# Side-chain replacements in an antibody Fv against a MoaF-like domain-containing protein

Target, a MoaF-like domain-containing protein from Alphaproteobacteria: MSTETSFPFAGRTFEVDYGDLVATNAYAADKNSLTYEITGGPPKGATATVAFEWKELDGGNFVISWQEADGSTVVHVDNFEKGLSLSFFTTPKSDFYRLSGTLRALAVRK

Starting antibody Fv: VH: QVQLVQSGAEVKKPGSSVKVSCKASGGNFDDDYTHWVRQAPGQGLEWIGRIRPSLGTTNYNQKFKGRATITADKSTSTAYMELSSLRSEDTAVYYCARKALGDDNSVEYWGQGTLVTVSS VL: QIQLTQSPSSLSASVGDRVTITCSASSSVIFFYWYQQKPGKAPKAWIYYGDILGSGVPSRFSGSGSGTDYTLTISSLQPEDFATYYCQQGQNQTRTFGGGTKVEIK

This is the structural model for those sequences.
Amino acid sequence: MSTETSFPFAGRTFEVDYGDLVATNAYAADKNSLTYEITGGPPKGATATVAFEWKELDGGNFVISWQEADGSTVVHVDNFEKGLSLSFFTTPKSDFYRLSGTLRALAVRK
Amino acid sequence: QVQLVQSGAEVKKPGSSVKVSCKASGGNFDDDYTHWVRQAPGQGLEWIGRIRPSLGTTNYNQKFKGRATITADKSTSTAYMELSSLRSEDTAVYYCARKALGDDNSVEYWGQGTLVTVSS
Amino acid sequence: QIQLTQSPSSLSASVGDRVTITCSASSSVIFFYWYQQKPGKAPKAWIYYGDILGSGVPSRFSGSGSGTDYTLTISSLQPEDFATYYCQQGQNQTRTFGGGTKVEIK
């Protein structure tokens, strides 16, 4: 848990696009949590808020990880400058998925 | 209701190019993906590629990379697929298809198909 | 690129038979679909995400599976079910179709 260093993208919202799954990731401004919303693919409109841990690697790659309420594990490797995202997702039934796609910043809306 | 209307059938010579159009009405053309799929006579479905018009981003089946070009014109809600260096094997019905981004109700929209015949 | 192997390539069955079509992916997929295509017509999305029936699809159709192995089942085959069925995956901003299964009614 990276409680001592501020996440560089806190308060920002990004779209991740894996093709048949498109979502927004809204990073909280003041804690290491994110709220995602499925904007493409089923179920559209599904949201969750998760606490995440992060670590920056060489090349501007961020490892971001969390656990879902159902016990699923999620690891992202995101490069916000290059607009690239990898997602590794394991369900409680041990189904393992590898997603790759694009990542872009969204404007803050009021 | 989304509707996809494709350009008419074409007869082409080997070595030439073809550009098929797909005009959309209804839905959110800019943010939805438009896919191109072809089917040679008596054969299965083959995905060519896709575009998201708002971003201009494309992805291609590697088999067609270098020969296929997918573009979109947002002002006319029209997607295009151009295939160059045509061969007789490219004779097929070419379809455009669109799933509304975020649509959970199991409706995917397909154009009527465009027959492209490549013969000498 | 994820490859889909669909089996069988064709089958003949009688009205009322239970029909099963399988599709295996070369790696795990979450975005998995079945399409129905009748001669001379565009394909129709039939089953979404492995098990969600498309609008207007009769309840005798079902989909099952996860990961690499998916199945389409028709519990009681009807004459209007004569068609070719394709599996498809939509993972990672690309799509791949299986080779198709032609279902013929005796």

Binder residues carry the prefix H: (heavy chain) or L: (light chain), and target residues have none. Numbering is sequential along each chain.

The site centred on a target loop running from Tyr18 to Leu21, with acidic Asp20 within it. Around it lay strands bearing Glu15, Asp17, Val22 and the stretch from Tyr97 to Arg104, and another loop bearing Pro42 and Lys44.

All structures and outcomes here were computed from models of the interface rather than measured. Each design was made from, and compared with, the best so far, called the baseline.

## Tyrosine in place of H:Arg52, serine in place of L:Arg95

Introducing H:Tyr52 and L:Ser95 sharply lowered predicted affinity. In the baseline, H:Arg52 in CDR-H2 formed salt bridges with Glu15 and Asp17, and L:Arg95 in CDR-L3 paired with Asp20. The variant could not be placed reliably on the target, plausibly because neutral side chains no longer complemented this acidic surface.

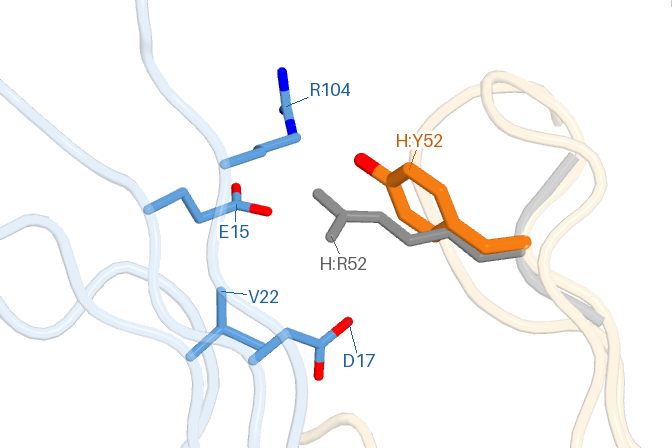
Tyrosine (orange) in place of H:Arg52 (gray), laid onto the baseline pose, with target residues Glu15, Asp17, Val22 and Arg104 in blue. These views use one predicted model apiece and draw its polar contacts as dashes; only those that persist from model to model count as bonds in the text.

## Serine in place of H:Leu101, leucine in place of L:Ile30

H:Ser101 and L:Leu30 left the Fv about as good a binder in the prediction, and were not kept. In CDR-H3, packing against Val22 gave way to a backbone hydrogen bond with Lys44, perhaps an even trade. In CDR-L1, leucine rested against Tyr97 as its isomer isoleucine had.

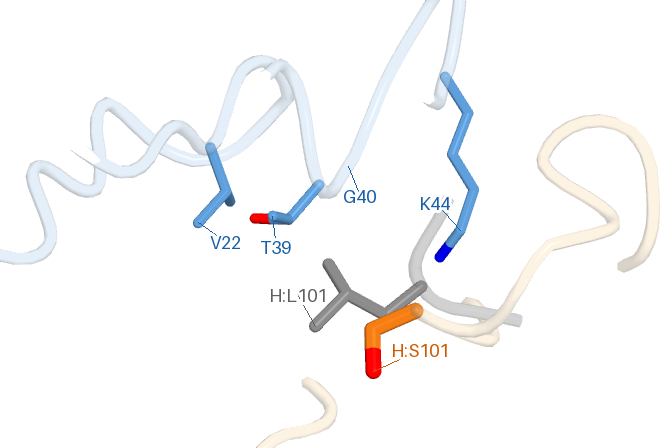
Serine in place of H:Leu101, with Val22, Thr39, Gly40 and Lys44.

## Glycine in place of H:Arg52, arginine in place of L:Asn92

H:Gly52 with L:Arg92 gave a far worse predicted binder, with no dependable pose. Glycine removed the side chain that had reached Glu15 and Asp17. L:Asn92 in CDR-L3 had lain against Leu99 and hydrogen-bonded to the backbones of Tyr18 and Ser100, a close fit that a long arginine might disturb.

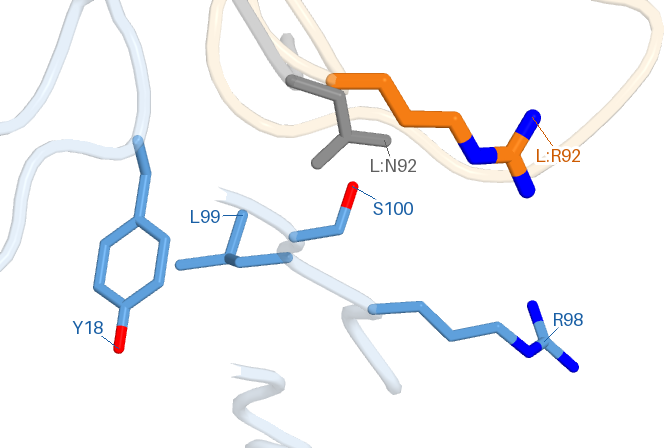
Arginine in place of L:Asn92, laid onto the baseline pose, with Tyr18, Arg98, Leu99 and Ser100.

## Glutamine in place of H:Asp104, arginine in place of L:Asn92

In the H:Gln104, L:Arg92 variant, predicted recognition of the target was poorer than in the baseline. Glutamine lost the aspartate's contact with Lys44. L:Arg92 gave up the bonds to Tyr18 and Ser100 and lay against Arg98, where like charges probably repelled. Elsewhere, L:Gln93 reached Gly101, while H:Leu55 left Arg104.

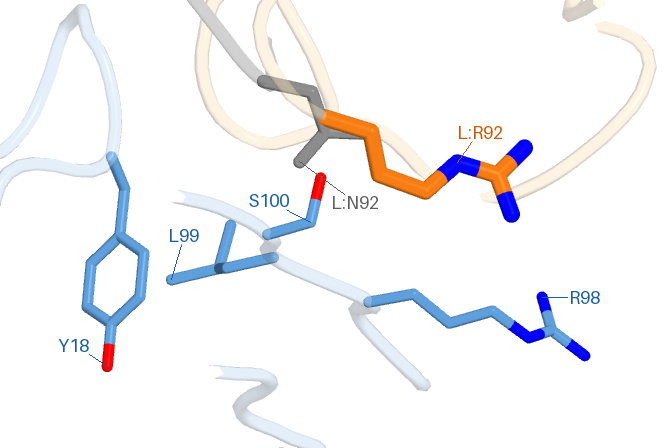
Arginine in place of L:Asn92, with Tyr18, Arg98, Leu99 and Ser100.

## Phenylalanine in place of both H:Tyr33 and L:Tyr49

Set against the baseline, the H:Phe33, L:Phe49 variant was predicted to bind more tightly, and it became the new baseline. Each replacement removed only a hydroxyl. In CDR-H1, H:Phe33 exchanged a hydrogen bond to Asp17 for packing against nonpolar Val22, while L:Phe49 in CDR-L2 stayed on Pro42. Asp17 also lost its salt bridge with H:Arg52 but gained a hydrogen bond from L:Gln93, which may have compensated.

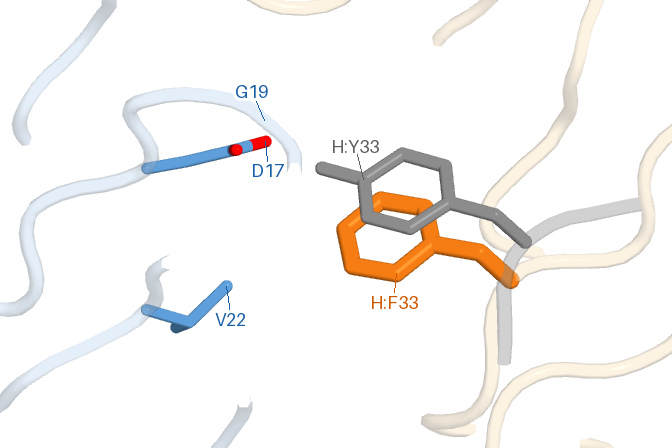
Phenylalanine in place of H:Tyr33, with Asp17, Gly19 and Val22.

## Tyrosine in place of H:Asp103, threonine in place of L:Asn92

Introducing H:Tyr103 and L:Thr92 greatly lowered computed affinity. H:Asp103 in CDR-H3 had formed a salt bridge with Lys44, whereas tyrosine leaned on Pro42. Threonine only grazed Tyr18 and Gly19, without the asparagine's hydrogen bonds; its branching close to the backbone may have fitted poorly. L:Gln93 reached Thr102 and L:Arg95 reached Gly19, but L:Ser28 lost Tyr97.

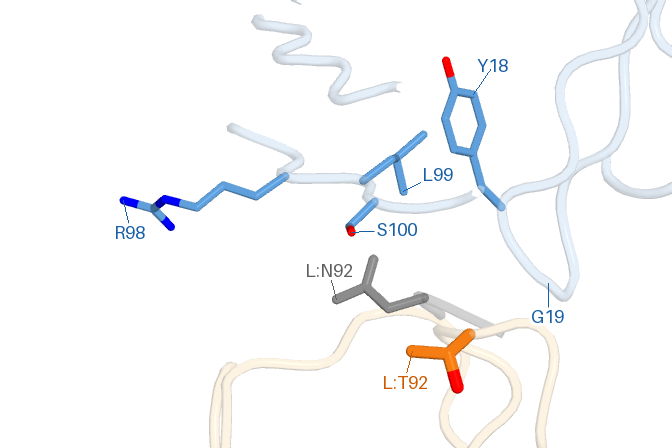
Threonine in place of L:Asn92, with Tyr18, Gly19, Leu99 and Ser100.

## Histidine in place of H:Arg50, valine in place of L:Gln93

H:His50 and L:Val93 left the Fv a much weaker predicted binder, of uncertain placement. H:Arg50 in CDR-H2 had paired with Asp17, while L:Gln93 in CDR-L3 had hydrogen-bonded to Asp17, Tyr18 and Thr102. Histidine is shorter than arginine and mostly neutral, and valine's side chain cannot hydrogen-bond, so Asp17 probably lost partners on both chains.

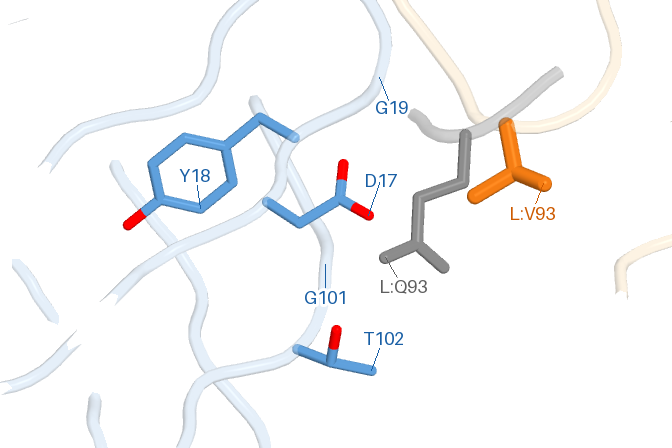
Valine in place of L:Gln93, laid onto the baseline pose, with Asp17, Tyr18, Gly101 and Thr102.

## Tyrosine in place of H:Leu101, asparagine in place of L:Tyr33

H:Tyr101 with L:Asn33 made a far worse binder in the model, and no trustworthy pose emerged. H:Leu101 had only brushed Val22, Thr39 and Gly40, but L:Tyr33 in CDR-L1 had packed against and hydrogen-bonded to Asp20. Asparagine may have fallen short of Asp20, or the new tyrosine may have crowded the interface.

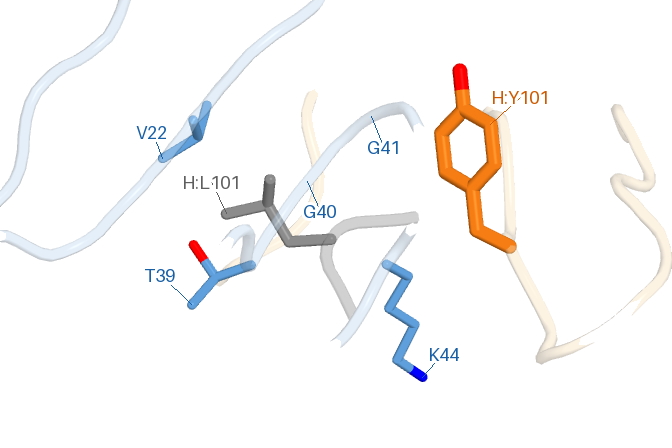
Tyrosine in place of H:Leu101, laid onto the baseline pose, with Val22, Thr39 and Gly40.

## Glutamate in place of H:Arg52, valine in place of L:Ile30

In the H:Glu52, L:Val30 variant, computed recognition was far poorer than in the baseline, and the pose was unreliable. H:Arg52 had paired with Glu15 despite lying near Arg104. Reversing its charge might have suited Arg104 but would set one acid against another at Glu15. This seemed a likelier cause than valine's small trimming of the side chain facing Tyr97.

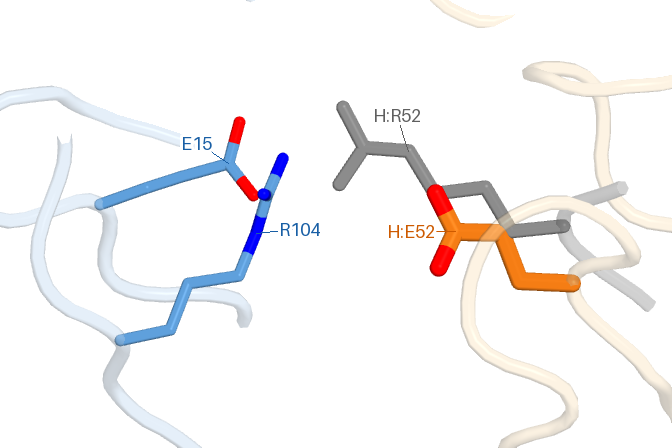
Glutamate in place of H:Arg52, with Glu15 and Arg104.

## Asparagine in place of H:Phe33, histidine in place of H:Arg52

Compared with the baseline, the H:Asn33, H:His52 variant was expected to bind far more weakly. Its position on the target was unresolved. A small polar amide had replaced the ring against Val22, and histidine probably lacked the reach and charge to hold Glu15.

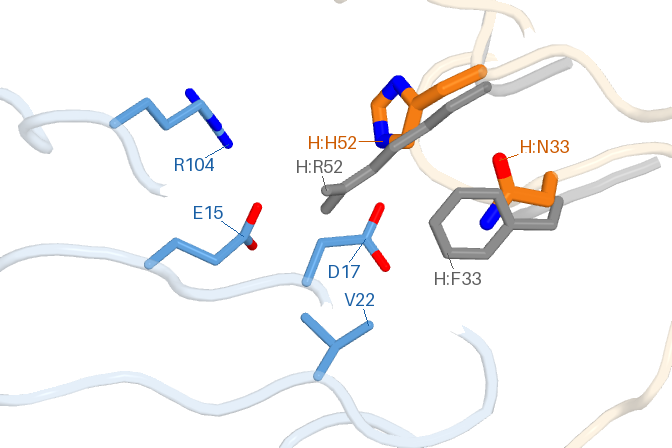
Histidine in place of H:Arg52 and asparagine in place of H:Phe33, laid onto the baseline pose, with Glu15, Asp17, Val22 and Arg104.

## Asparagine in place of H:Leu101, arginine in place of L:Gly90

Introducing H:Asn101 and L:Arg90 steeply lowered predicted affinity and yielded no convincing pose. The leucine's contacts had been light, whereas L:Gly90 in CDR-L3 had bonded backbone to backbone with Asp20. Although arginine complements aspartate in charge, there may have been no room for it at so close an approach.

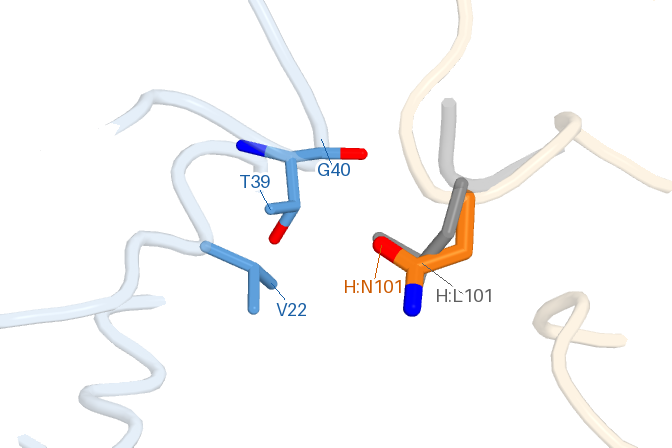
Asparagine in place of H:Leu101, laid onto the baseline pose, with Val22, Thr39 and Gly40.

## Tyrosine in place of H:Lys99, asparagine in place of L:Ile52, serine in place of L:Thr94

H:Tyr99, L:Asn52 and L:Ser94 left the Fv a stronger predicted binder, and all were carried forward. Despite its opposite charge, H:Lys99 in CDR-H3 had scarcely reached Asp20. Tyrosine packed against that residue and hydrogen-bonded to its backbone. Neither light-chain position held a lasting target contact before or after, so tyrosine was the likeliest contributor, though it was not tested alone.

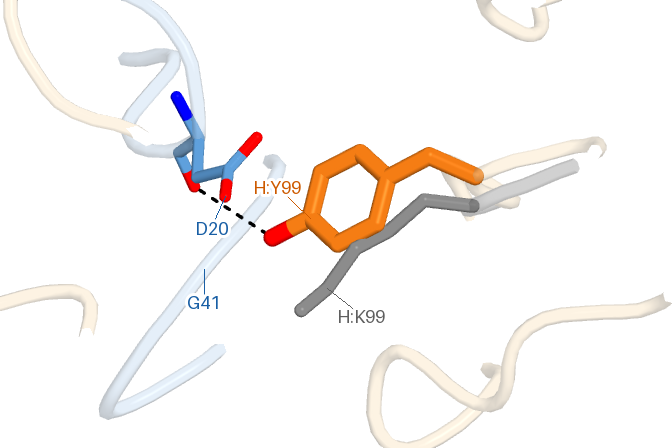
Tyrosine in place of H:Lys99, with Asp20 and Gly41.

## Threonine in place of H:Leu101, asparagine in place of H:Ser106

H:Thr101 with H:Asn106 brought essentially no change in predicted binding, so the baseline stood. Threonine lay against Gly40 as leucine had, suggesting that this contact did not need a large side chain. Neither H:Ser106 nor its replacement in CDR-H3 steadily engaged the target. L:Phe31 gained contact with Leu99, without evident net benefit.

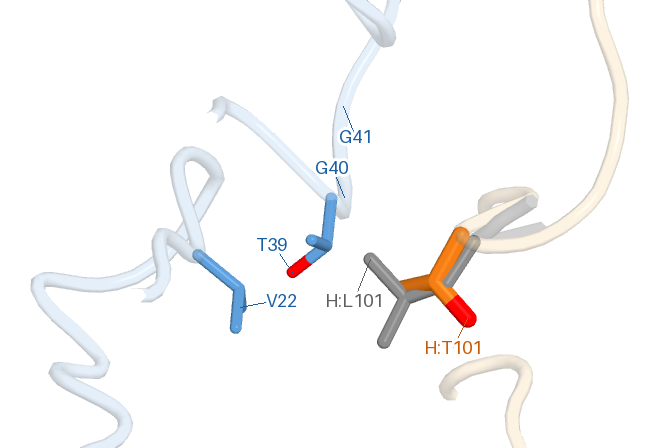
Threonine in place of H:Leu101, with Val22, Thr39, Gly40 and Gly41.

## Tyrosine in place of H:Phe33, glutamate in place of H:Asp103

In the H:Tyr33, H:Glu103 variant, modelled recognition was far poorer than in the baseline. Glutamate only skimmed Lys44, as aspartate did in this baseline. The restored tyrosine left Val22 to hydrogen-bond with Asp17, whose salt bridge switched from H:Arg50 to H:Arg52. Although L:Phe31 reached Leu99, both H:Tyr99 and L:Gly90 lost their bonds to the Asp20 backbone. Conservative replacements thus appeared to unsettle the centre of the interface.

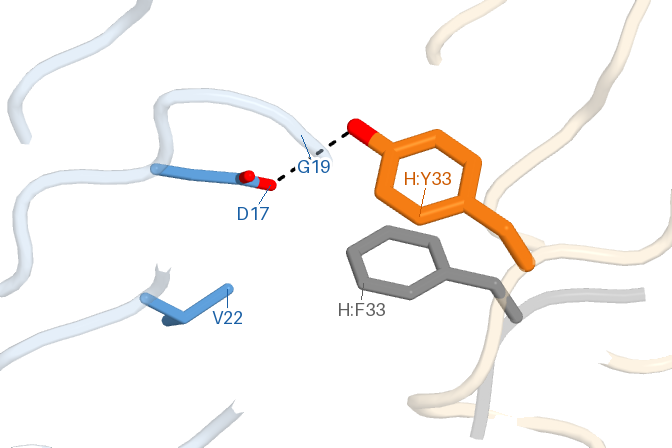
Tyrosine in place of H:Phe33, with Asp17, Gly19 and Val22.

## Asparagine in place of H:Tyr99, tyrosine in place of L:Phe31

Against the baseline, the H:Asn99, L:Tyr31 variant was predicted to bind much more weakly, and could not be positioned with confidence. Asparagine was probably too short to reproduce the tyrosine's hold on Asp20. L:Phe31 in CDR-L1 had nestled among Asp20, Leu21 and Pro42, where an added hydroxyl may have lacked space or a partner.

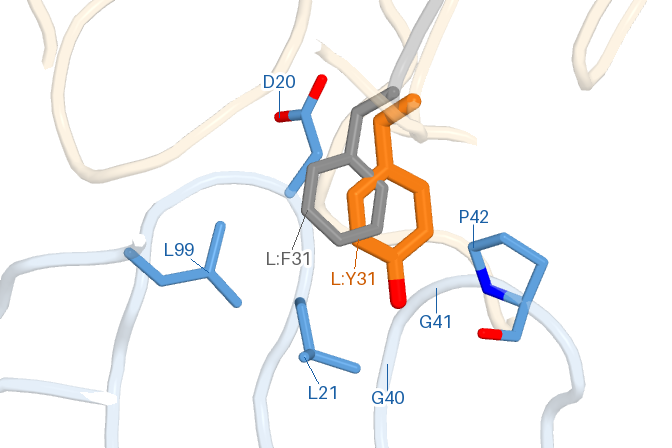
Tyrosine in place of L:Phe31, laid onto the baseline pose, with Asp20, Leu21 and Pro42.

## Tyrosine in place of L:Ile30, leucine in place of L:Phe32

Introducing L:Tyr30 and L:Leu32 into CDR-L1 raised predicted affinity, and this design became the baseline. Isoleucine had met only Tyr97, whereas the larger ring also covered Leu21 and Phe89, apparently filling a hydrophobic patch more fully. L:Leu32, like its predecessor, made no stable target contact, though it could have acted indirectly.

Elsewhere, L:Tyr33 released Asp20, while CDR-H3 gained hydrogen bonds from H:Tyr99 to the Gly41 backbone, from the H:Ala100 backbone to Lys44, and between the backbones of H:Gly102 and Thr39.

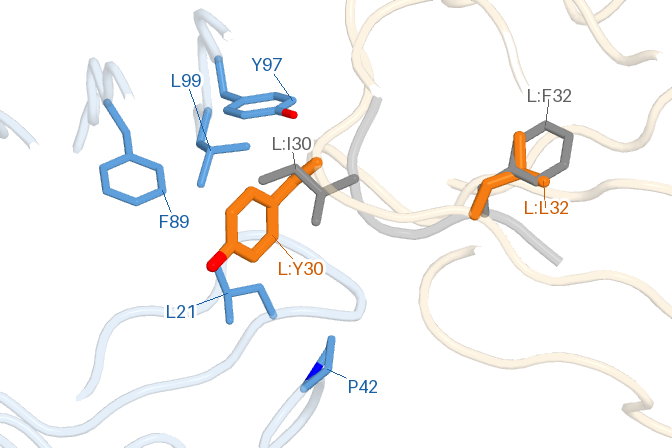
Tyrosine in place of L:Ile30 and leucine in place of L:Phe32, with Leu21, Phe89 and Tyr97.

## Histidine in place of H:Arg50, lysine in place of H:Tyr99

H:His50 and H:Lys99 left the Fv a far weaker predicted binder, and were not kept. Histidine lost the salt bridge to Asp17. Lysine hardly met Asp20, giving up the tyrosine's packing and its bonds to the Asp20 and Gly41 backbones. L:Tyr33 regained Asp20, but L:Gln88 lost it, and H:Ala100 and H:Asp104 lost their bonds to Lys44, suggesting a wider loosening of CDR-H3.

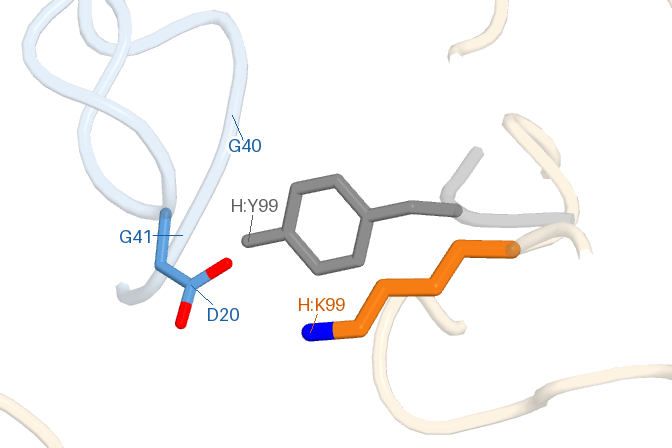
Lysine in place of H:Tyr99, with Asp20, Gly40 and Gly41.

## The final design and what the target favored

The best design overall: VH: QVQLVQSGAEVKKPGSSVKVSCKASGGNFDDDFTHWVRQAPGQGLEWIGRIRPSLGTTNYNQKFKGRATITADKSTSTAYMELSSLRSEDTAVYYCARYALGDDNSVEYWGQGTLVTVSS VL: QIQLTQSPSSLSASVGDRVTITCSASSSVYFLYWYQQKPGKAPKAWIYFGDNLGSGVPSRFSGSGSGTDYTLTISSLQPEDFATYYCQQGQNQSRTFGGGTKVEIK

It differed from the start by H:Phe33, H:Tyr99, L:Tyr30, L:Leu32, L:Phe49, L:Asn52 and L:Ser94. Its interface was confidently modelled, and its predicted binding was far better than that of the starting Fv.

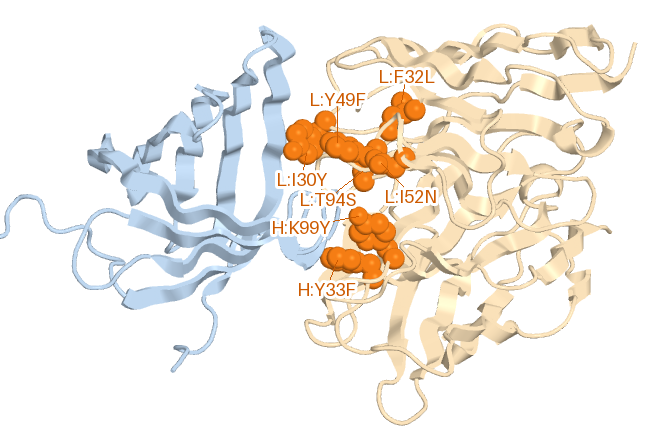
The final complex, with the target pale blue, the binder pale orange and side chains that differ from the start as orange spheres.

The predictions favored arginines facing the target's acids: H:Arg50 at Asp17, H:Arg52 at Glu15 and L:Arg95 at Asp20. They also favored a close-fitting CDR-L3, with small L:Gly90 and the amide-bearing L:Asn92 and L:Gln93 hydrogen-bonding to the target backbone.

Around this polar core, they favored aromatic rings: H:Tyr99 at Asp20 and Gly41, L:Tyr30 across Leu21, Phe89 and Tyr97, H:Phe33 on Val22, and L:Phe31 and L:Phe49 at Pro42. H:Leu101 appeared to tolerate serine or threonine, although designs with tyrosine or asparagine there fared badly.

The predictions argued against removing those arginines, enlarging L:Gly90, bringing positive charge near Arg98, or adding a hydroxyl to H:Phe33 or L:Phe31. Because replacements always came in groups, each preference for a single position remained an inference.